# Tuning an antibody Fv against an AraC-type domain

The starting design was an antibody Fv modeled against the strands and adjoining loops of an AraC-type arabinose-binding/dimerisation domain-containing protein from Paenibacillaceae. All structures and binding effects here were computed, and none was tested experimentally.

Target: MQTYDLNNHLESAPKHIGALMGFERTKVLQLQLRAGAFVPEHDTDADVLIIVQKGTAVFDFSGKQVELTPQTLLHMPPLEKHSVRALDEDVEMVVIRIER

Starting Fv: VH: EVQLQESGPSLVKPSQTLSLTCSVTGDSITNYVWSWIRKFPGNKLEYMGYITLRGKTSYHPSLKSRISITRDTSKNQYYLQLNSVTTEDTATYYCASLFGRVWGAGTTVTVSS VL: DIVLTQSPATLSVTPGDSVSLSCRASQSVEEGLHWYQQKSHESPRLLIKYASELESGIPSRFSGSGSGTDFTLSINSVETEDFGMYFCQQLFGKIYTFGGGTKLEIK

Computed backbone of the complex, before any changes:
């Protein structure tokens, strides 16, 4: 078994996207956004699970929005277009991508 | 389809409070971050603030001391209150989704004696 | 505050001309810039998202480019319905400022 630290990288950059680990069809990433930072609209060909450690993130799915907090879990199916941003506070997320 | 409509007075006296309502149809207001934006004479647009899906607010610093954005989820409405208005607050006021995909028709408010 | 400077203030053209409108940010906004059209007596309409993504339902003669501080909205072969005001808005940071606008008018 192995553990992976969820270090905060936002002191040196407004946005951090970094690999933590992977196995089989699964990749696990960190996504961290300073307040106001964002990832533009995109999609991916995998199922995506997102868990928030700190703060809140707002996801936009072609106009409909979802707010993620440390008490929420988001699932997106493959090819669902979305953008994500932090509003007035920093957010730290773990992103798990699972190819079908 | 989501639709927005502003309502409220067209004339407000200086030092009074401006109160506007945005009525939302076609979806629940809890599914969007909602904002207020105003357009001054001369076509200058100013972002004023927002209310999130869970009711958290954020305001432009220049308005922070006089602005309040609230909502009533049972009526599917959200509101702007701007205290202590002056003639410089004369503008067309829009409700809109924060990311600009949906806008109301706008309502013109004149602040005058 | 991030200041957006749009130029020119007014652009007079004949239908069929191709035009470019400029928006310059006082600091980097990355791709966080939207373009809107506002015709007389109408609310703003979103044209371009995130500098270059065309909003659904917007004619393909509209396109956007740029990142960081310098952005361009292009209209290939202006049509009579395209005359009106054009605004850029930045969505980076905590305060979402607008540019001063460019008026596109018939020559």
């Amino acid at each position: 078994m192995q553990t992976y630290d969820l270090n905060n990288h936002l002191e040196s950059a407004p946005k951090h996207i970094g690999a933590l680990m992977g196995f089989e069809r699964t990749k696990v990433l960190q996504l961290q956004l300073r307040a106001g930072a964002f990832v533009p609209e995109h999609d991916t060909d995998a199922d995506v699970l997102i868990i928030v450690q700190k703060g809140t993130a707002v996801f936009d799915f072609s106009g409909k929005q979802v707010e993620l907090t440390p008490q929420t879990l988001l699932h997106m199916p493959p090819l669902e277009k979305h953008s994500v941003r932090a509003l007035d506070e920093d957010v730290e997320m773990v992103v798990i991508r699972i190819e079908r | 389809e989501v639709q927005l409509q502003e309502s409220g007075p067209s004339l407000v006296k200086p030092s009074q409070t401006l109160s506007l309502t945005c009525s939302v149809t076609g979806d629940s207001i809890t599914n969007y971050v909602w904002s207020w934006i105003r357009k001054f004479p001369g076509n200058k647009l100013e972002y004023m603030g927002y209310i999130t899906l869970r009711g958290k607010t954020s305001y432009h610093p220049s308005l922070k001391s006089r602005i309040s954005i609230t909502r009533d989820t049972s009526k599917n409405q959200y509101y702007l209150q701007l205290n202590s208005v002056t003639t410089e607050d004369t503008a067309t006021y829009y409700c809109a989704s924060l990311f600009g995909r949906v806008w109301g028709a706008g309502t013109t408010v004149t602040v005058s004696s | 505050d991030i200041v957006l400077t749009q130029s020119p203030a007014t652009l007079s053209v004949t239908p069929g001309d191709s035009v470019s409108l400029s928006c310059r940010a006082s600091q980097s906004v990355e791709e966080g810039l939207h373009w809107y059209q506002q015709k007389s007596h109408e609310s703003p309409r979103l044209l371009i998202k995130y500098a270059s993504e065309l909003e659904s339902g917007i004619p393909s003669r509209f396109s956007g480019s740029g990142s960081g501080t310098d952005f361009t909205l292009s209209i290939n072969s202006v049509e009579t319905e395209d005359f009106g005001m054009y605004f850029c808005q930045q969505l980076f940071g905590k305060i979402y400022t607008f540019g001063g606008g460019t008026k596109l008018e018939i020559k």

Binder residues are marked HC (heavy chain) or LC (light chain) and numbered sequentially along each chain; unmarked residues belong to the target.

HC CDR1 made backbone hydrogen bonds to Q65, while HC CDR2 reached the acidic E67, D88 and E89. LC Y50 lay against F38 and P40, and LC CDR3 hydrogen-bonded to G36 and R85. Each mutant was compared with its parent, the best design up to that point.

## 1. HC Y50F

HC Y50F left predicted affinity about unchanged and was not kept. Both rings packed against L87, suggesting that the hydroxyl added little in this setting.

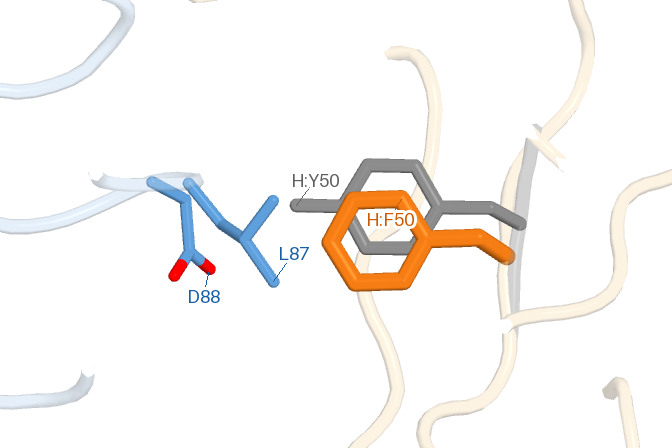
HC Y50F near L87 and D88, with the old side chain gray, the new one orange and target residues blue. These views use one predicted model apiece and draw its polar contacts as dashes; a bond that most other predictions lack is treated as absent in the text.

## 2. HC L53P

HC L53P was predicted to strengthen binding and became the parent. Leucine had spanned Q65, V66 and E67, whereas proline touched only E67. HC T52 gained a hydrogen bond to E67 as HC R54 lost its salt bridge there. Mutant 1 had made that same exchange without benefit, so proline may instead have helped by stiffening CDR2.

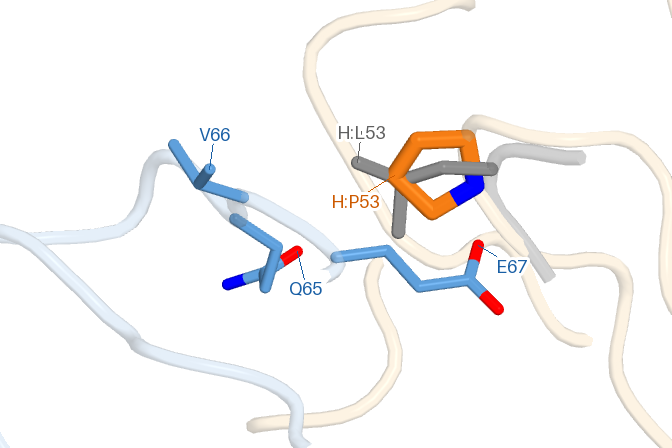
HC L53P beside Q65, V66 and E67.

## 3. HC D27S and LC Y50M/Y96N

HC D27S with LC Y50M/Y96N scored about level with the parent, which stayed. Serine gave up the K64 salt bridge, methionine kept F38 but lost P40 and S83, and LC 96 had scarcely reached the target anyway. New contacts from HC Y32 to G63 and Q65 may have compensated.

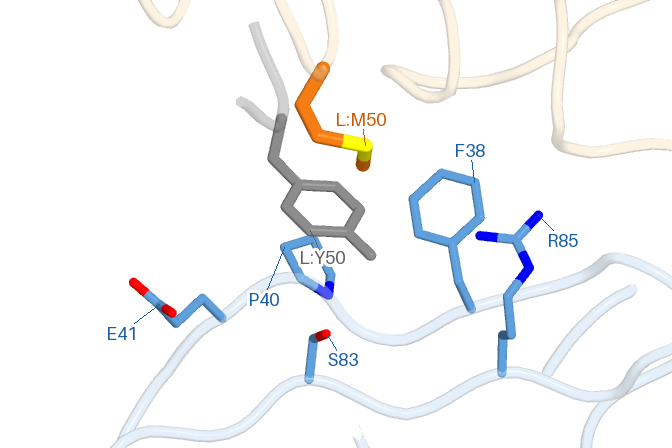
LC Y50M with F38, P40, E41, S83 and R85.

## 4. HC D27E and LC L91D

Predicted affinity fell sharply with HC D27E and LC L91D. Glutamate lost the K64 salt bridge, while aspartate added one to R85. Since mutant 3 had tolerated losing the K64 bridge, suspicion fell on LC D91: stripping water from a carboxylate can cost more than an ion pair repays.

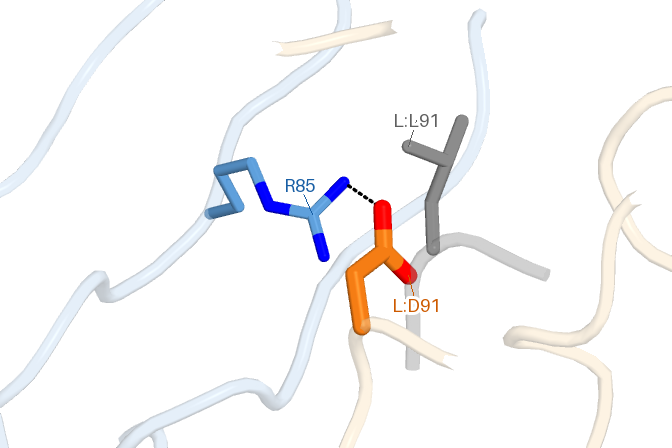
LC L91D next to R85.

## 5. LC F92E/K94R

LC F92E/K94R was a better predicted binder and was carried forward. These CDR3 positions still rested on F38 and D88, respectively. HC Y50 gained a hydrogen bond to D88, and HC K56 lost its salt bridge there. The contacts offered no clear explanation for the gain.

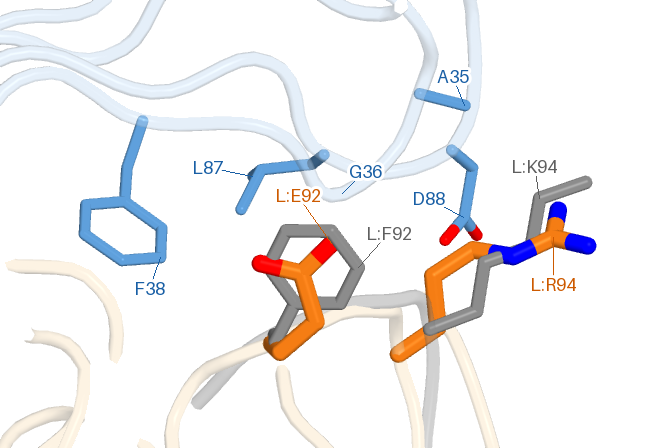
LC F92E/K94R near G36, F38, L87 and D88.

## 6. HC T52S/K56R and LC E53G/L91A

HC T52S/K56R with LC E53G/L91A scored above the parent and replaced it. Arginine paired with both D88 and E89, where lysine had reached only E89. Glycine removed a negative charge beside E41, which gained a salt bridge to HC R101. Serine and alanine preserved the hydrogen bonds to E67 and R85. Better charge matching probably helped, though no mutation was tested alone.

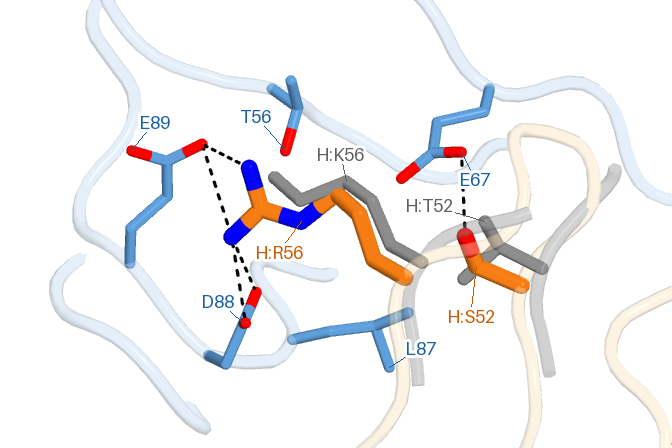
HC T52S/K56R facing E67, D88 and E89.

## 7. HC P53I and LC Y50G/Y96F

HC P53I with LC Y50G/Y96F was predicted to weaken binding greatly. Isoleucine regained packing on Q65 and V66, and LC 96 remained peripheral. Glycine, however, surrendered tyrosine's broad contact with F38, P40, E41 and S83 and its hydrogen bond to R85. Uncovering that patch, losing the proline, or both could have been responsible.

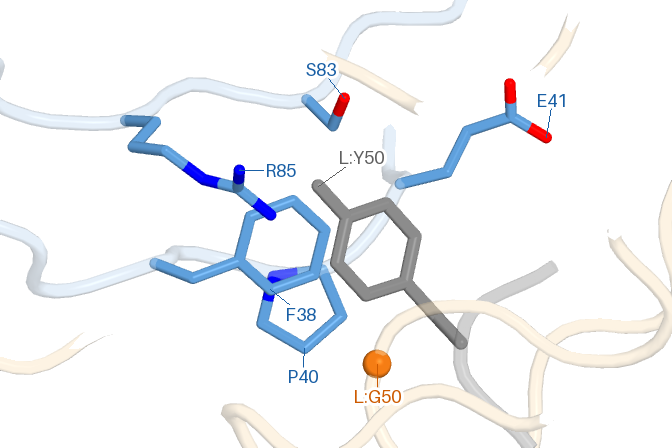
LC Y50G with F38, P40, E41, S83 and R85.

## 8. HC V33L/W34L/R101T

Predicted affinity rose with HC V33L/W34L/R101T, making it the new parent. HC L33 held on to Q65 and traded V58 for L87, a good nonpolar partner for leucine. HC 34 made no lasting target contact before or after. HC T101 kept G63 but lacked arginine's salt bridges to E41 and D60, so those appeared dispensable in this combination.

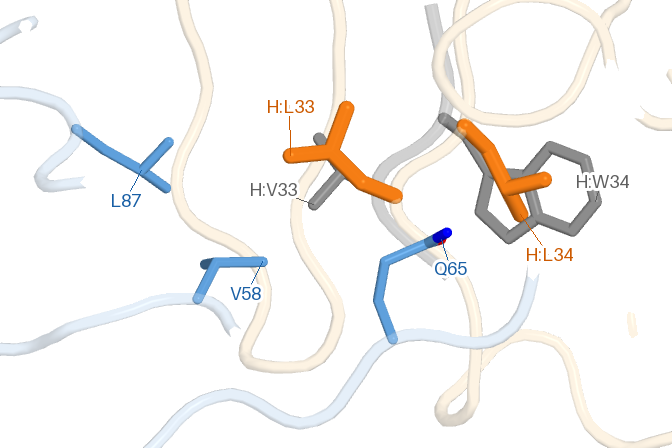
HC V33L/W34L with V58, Q65 and L87.

## 9. HC P53S/T101D and LC G32N/E92Y

HC P53S/T101D with LC G32N/E92Y was a much poorer predicted binder. Serine and asparagine found backbone hydrogen bonds at E67 and G36, but aspartate loosened from G63 and tyrosine left F38. The Fv shifted, and HC R54 lost its bond to the E67 backbone, making any single cause hard to separate.

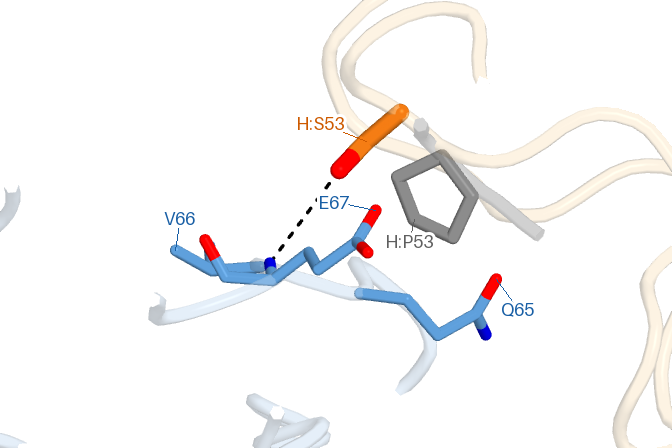
HC P53S alongside Q65, V66 and E67.

## 10. HC N31Y/P53K/F99E and LC E92L

HC N31Y/P53K/F99E with LC E92L scored far below the parent. HC 31 and LC 92 kept their partners, while HC E99 replaced aromatic packing on R85 with a salt bridge. HC K53 contacted E67, but neighboring HC R54 lost contacts there. A disturbed CDR2 or the cost of burying charge may have outweighed the new ion pair.

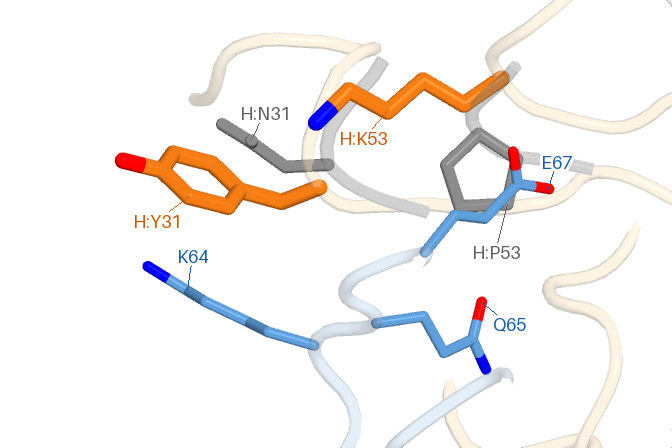
HC N31Y/P53K near K64, Q65 and E67.

## 11. HC L33Y/T101I and LC G93L

HC L33Y/T101I with LC G93L was predicted to impair binding severely. Tyrosine gained a hydrogen bond to E67 as HC S52 lost its own, and isoleucine stayed on G63. LC 93 lost its backbone pairing with G36, perhaps because that bond needed a conformation more accessible to glycine.

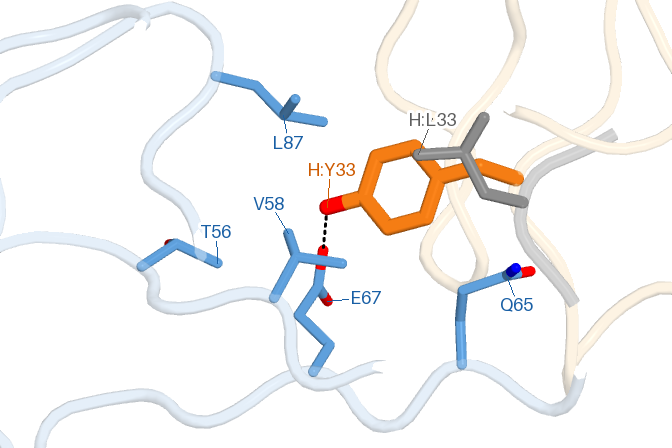
HC L33Y among V58, Q65, E67 and L87.

## 12. HC Y32F

HC Y32F made little difference to predicted affinity, and the parent was retained. Phenylalanine lay against K64 as tyrosine had, implying that the ring supplied the contact.

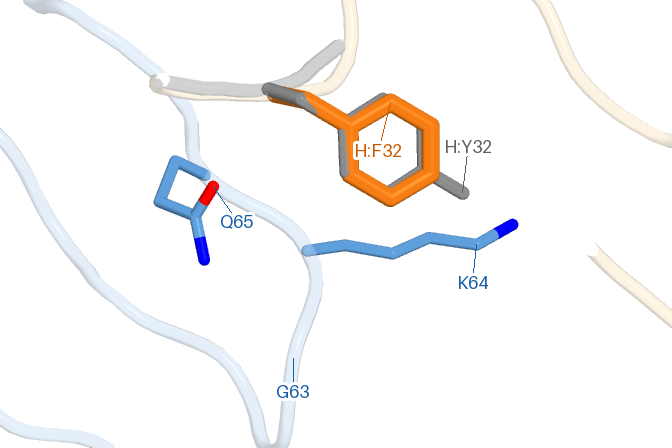
HC Y32F beside G63, K64 and Q65.

## 13. HC R56K/T101D and LC A91L

Predicted affinity fell with HC R56K/T101D and LC A91L. Lysine kept the positive charge but lost the salt bridges to E67, D88 and E89, plausibly because arginine's longer, forked side chain spanned them better. Aspartate only grazed G63, while LC 91 retained its backbone bond to R85.

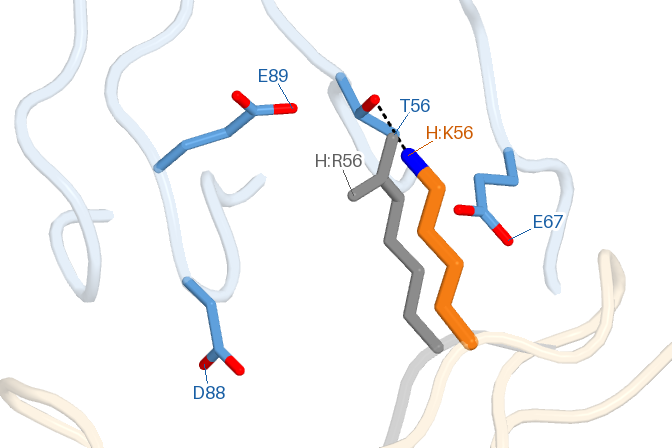
HC R56K with T56, E67, D88 and E89.

## 14. HC P53Q/R54T/F99Y/T101A

HC P53Q/R54T/F99Y/T101A was a far poorer predicted binder. Glutamine and threonine formed hydrogen bonds along the Q65–E67 strand, but the old pair's packing on Q65, E67 and T69 disappeared. In CDR3, tyrosine added D60 and Q65 contacts, while alanine hardly reached G63. The new interactions apparently could not replace the old fit.

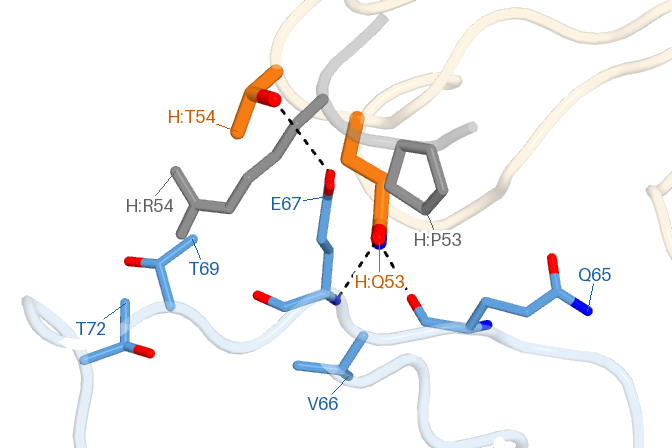
HC P53Q/R54T near Q65, V66, E67 and T69.

## 15. HC N31Y/R54T and LC E30D/Y50I

With HC N31Y/R54T and LC E30D/Y50I, predicted affinity fell steeply. HC 31 kept its contacts, but threonine lost T69 and the E67 backbone. Aspartate lost the K15 salt bridge, possibly through shorter reach. At LC 50, isoleucine retained only F38 and had no hydroxyl to offer S83 or R85.

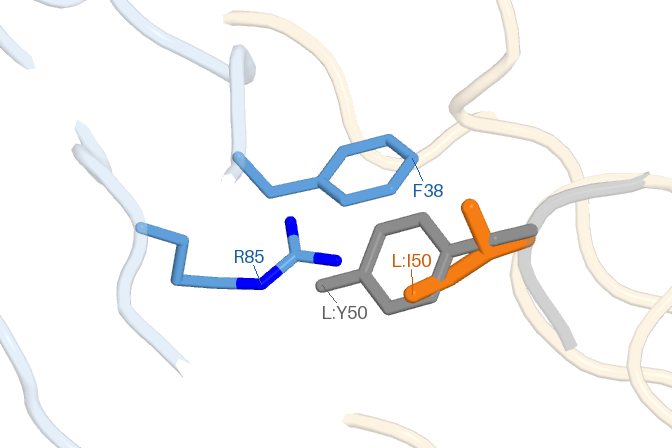
LC Y50I near F38 and R85, with the parent overlaid on the mutant's pose.

## 16. HC N31R and LC E30Y/Y50N/R94W

HC N31R with LC E30Y/Y50N/R94W was predicted to weaken binding greatly. Arginine brought a potentially repulsive charge close to K64. LC Y30 exchanged the K15 salt bridge for contacts with P14 and R34, LC N50 kept only F38, and LC W94 still touched D88. Poorer charge matching and reduced packing probably both contributed.

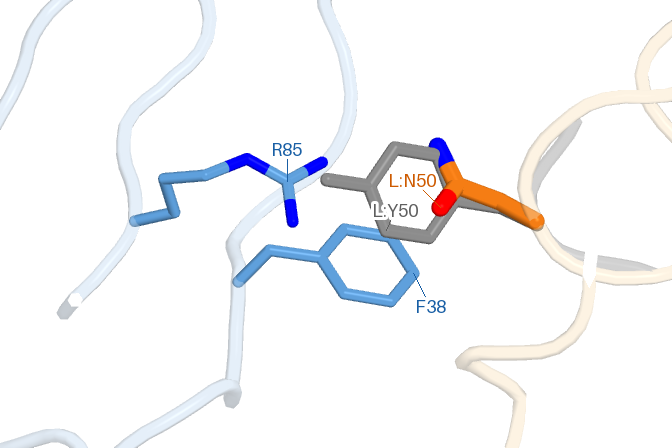
LC Y50N near F38 and R85, with the parent superimposed on the new pose.

## 17. HC Y32Q/R56Y

HC Y32Q/R56Y scored far below the parent. Glutamine only brushed K64, and adjacent HC N31 lost its backbone bond to Q65. HC Y56 packed on L87 and D88 but could not form arginine's salt bridges. New bridges from HC R54 to E67 and D88 seemed insufficient compensation.

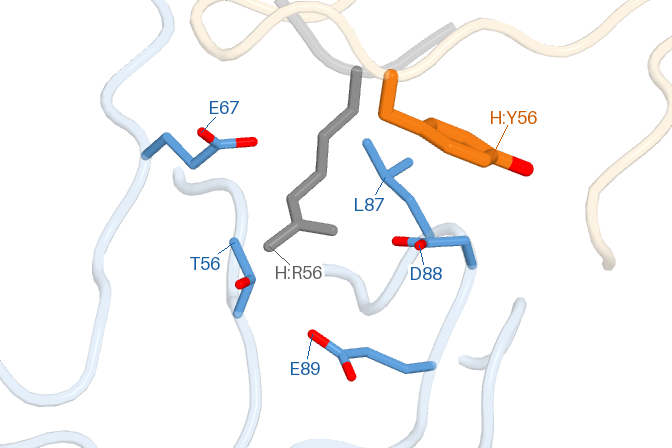
HC R56Y among E67, L87, D88 and E89.

## 18. HC Y50W/S52A

HC Y50W/S52A was predicted to impair binding. Tryptophan maintained the L87 contact, but alanine lacked the hydroxyl that had bonded to E67, and HC R56 lost E89. Either the missing hydroxyl or the bulkier ring could have unsettled this polar network.

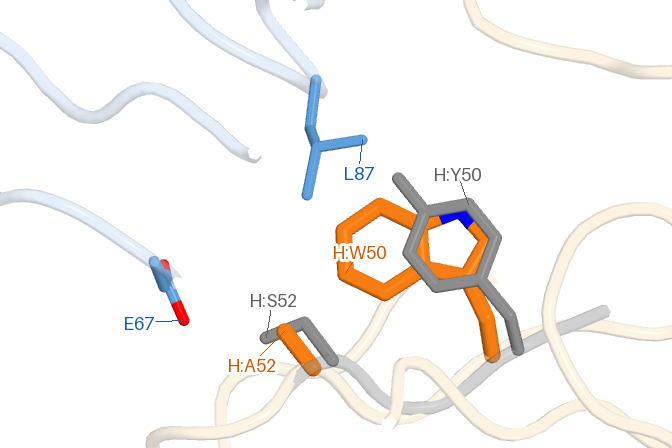
HC Y50W/S52A beside E67 and L87.

## The final design and its lessons

Mutant 8 was the best overall and a far better predicted binder than the start. It carried HC V33L/W34L/T52S/L53P/K56R/R101T and LC E53G/L91A/F92E/K94R.

Final Fv: VH: EVQLQESGPSLVKPSQTLSLTCSVTGDSITNYLLSWIRKFPGNKLEYMGYISPRGRTSYHPSLKSRISITRDTSKNQYYLQLNSVTTEDTATYYCASLFGTVWGAGTTVTVSS VL: DIVLTQSPATLSVTPGDSVSLSCRASQSVEEGLHWYQQKSHESPRLLIKYASGLESGIPSRFSGSGSGTDFTLSINSVETEDFGMYFCQQAEGRIYTFGGGTKLEIK

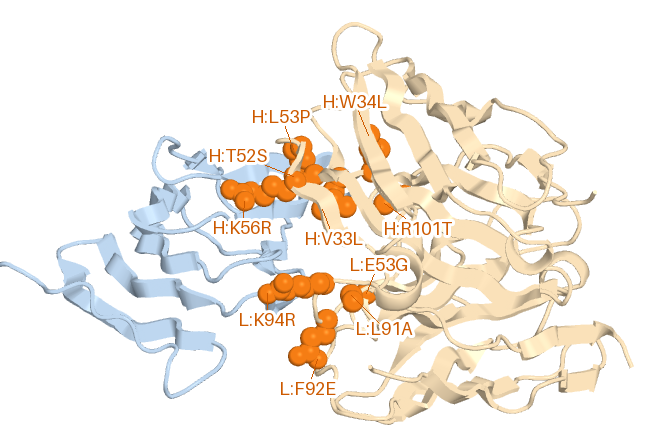
The final complex, with the target pale blue, the binder pale orange and side chains that differ from the start as orange spheres.

Most mutations came in groups, so individual preferences remained inferences. On the heavy chain, the predictions favored backbone bonds from HC 31 and 33 to Q65, an aromatic ring at HC 32 against K64, and nonpolar packing from HC 33 and 50 on L87. Around E67 they favored a hydroxyl at HC 52, proline at HC 53 and arginines at HC 54 and 56, the latter also reaching D88 and E89.

On the light chain, they favored glutamate at LC 30 for K15, glycine at LC 93 for G36, and tyrosine at LC 50 across the F38 patch, although methionine was tolerated in one combination. They disfavored designs that put like charges near E41 or K64, added carboxylates against R85, or traded established packing for new hydrogen bonds.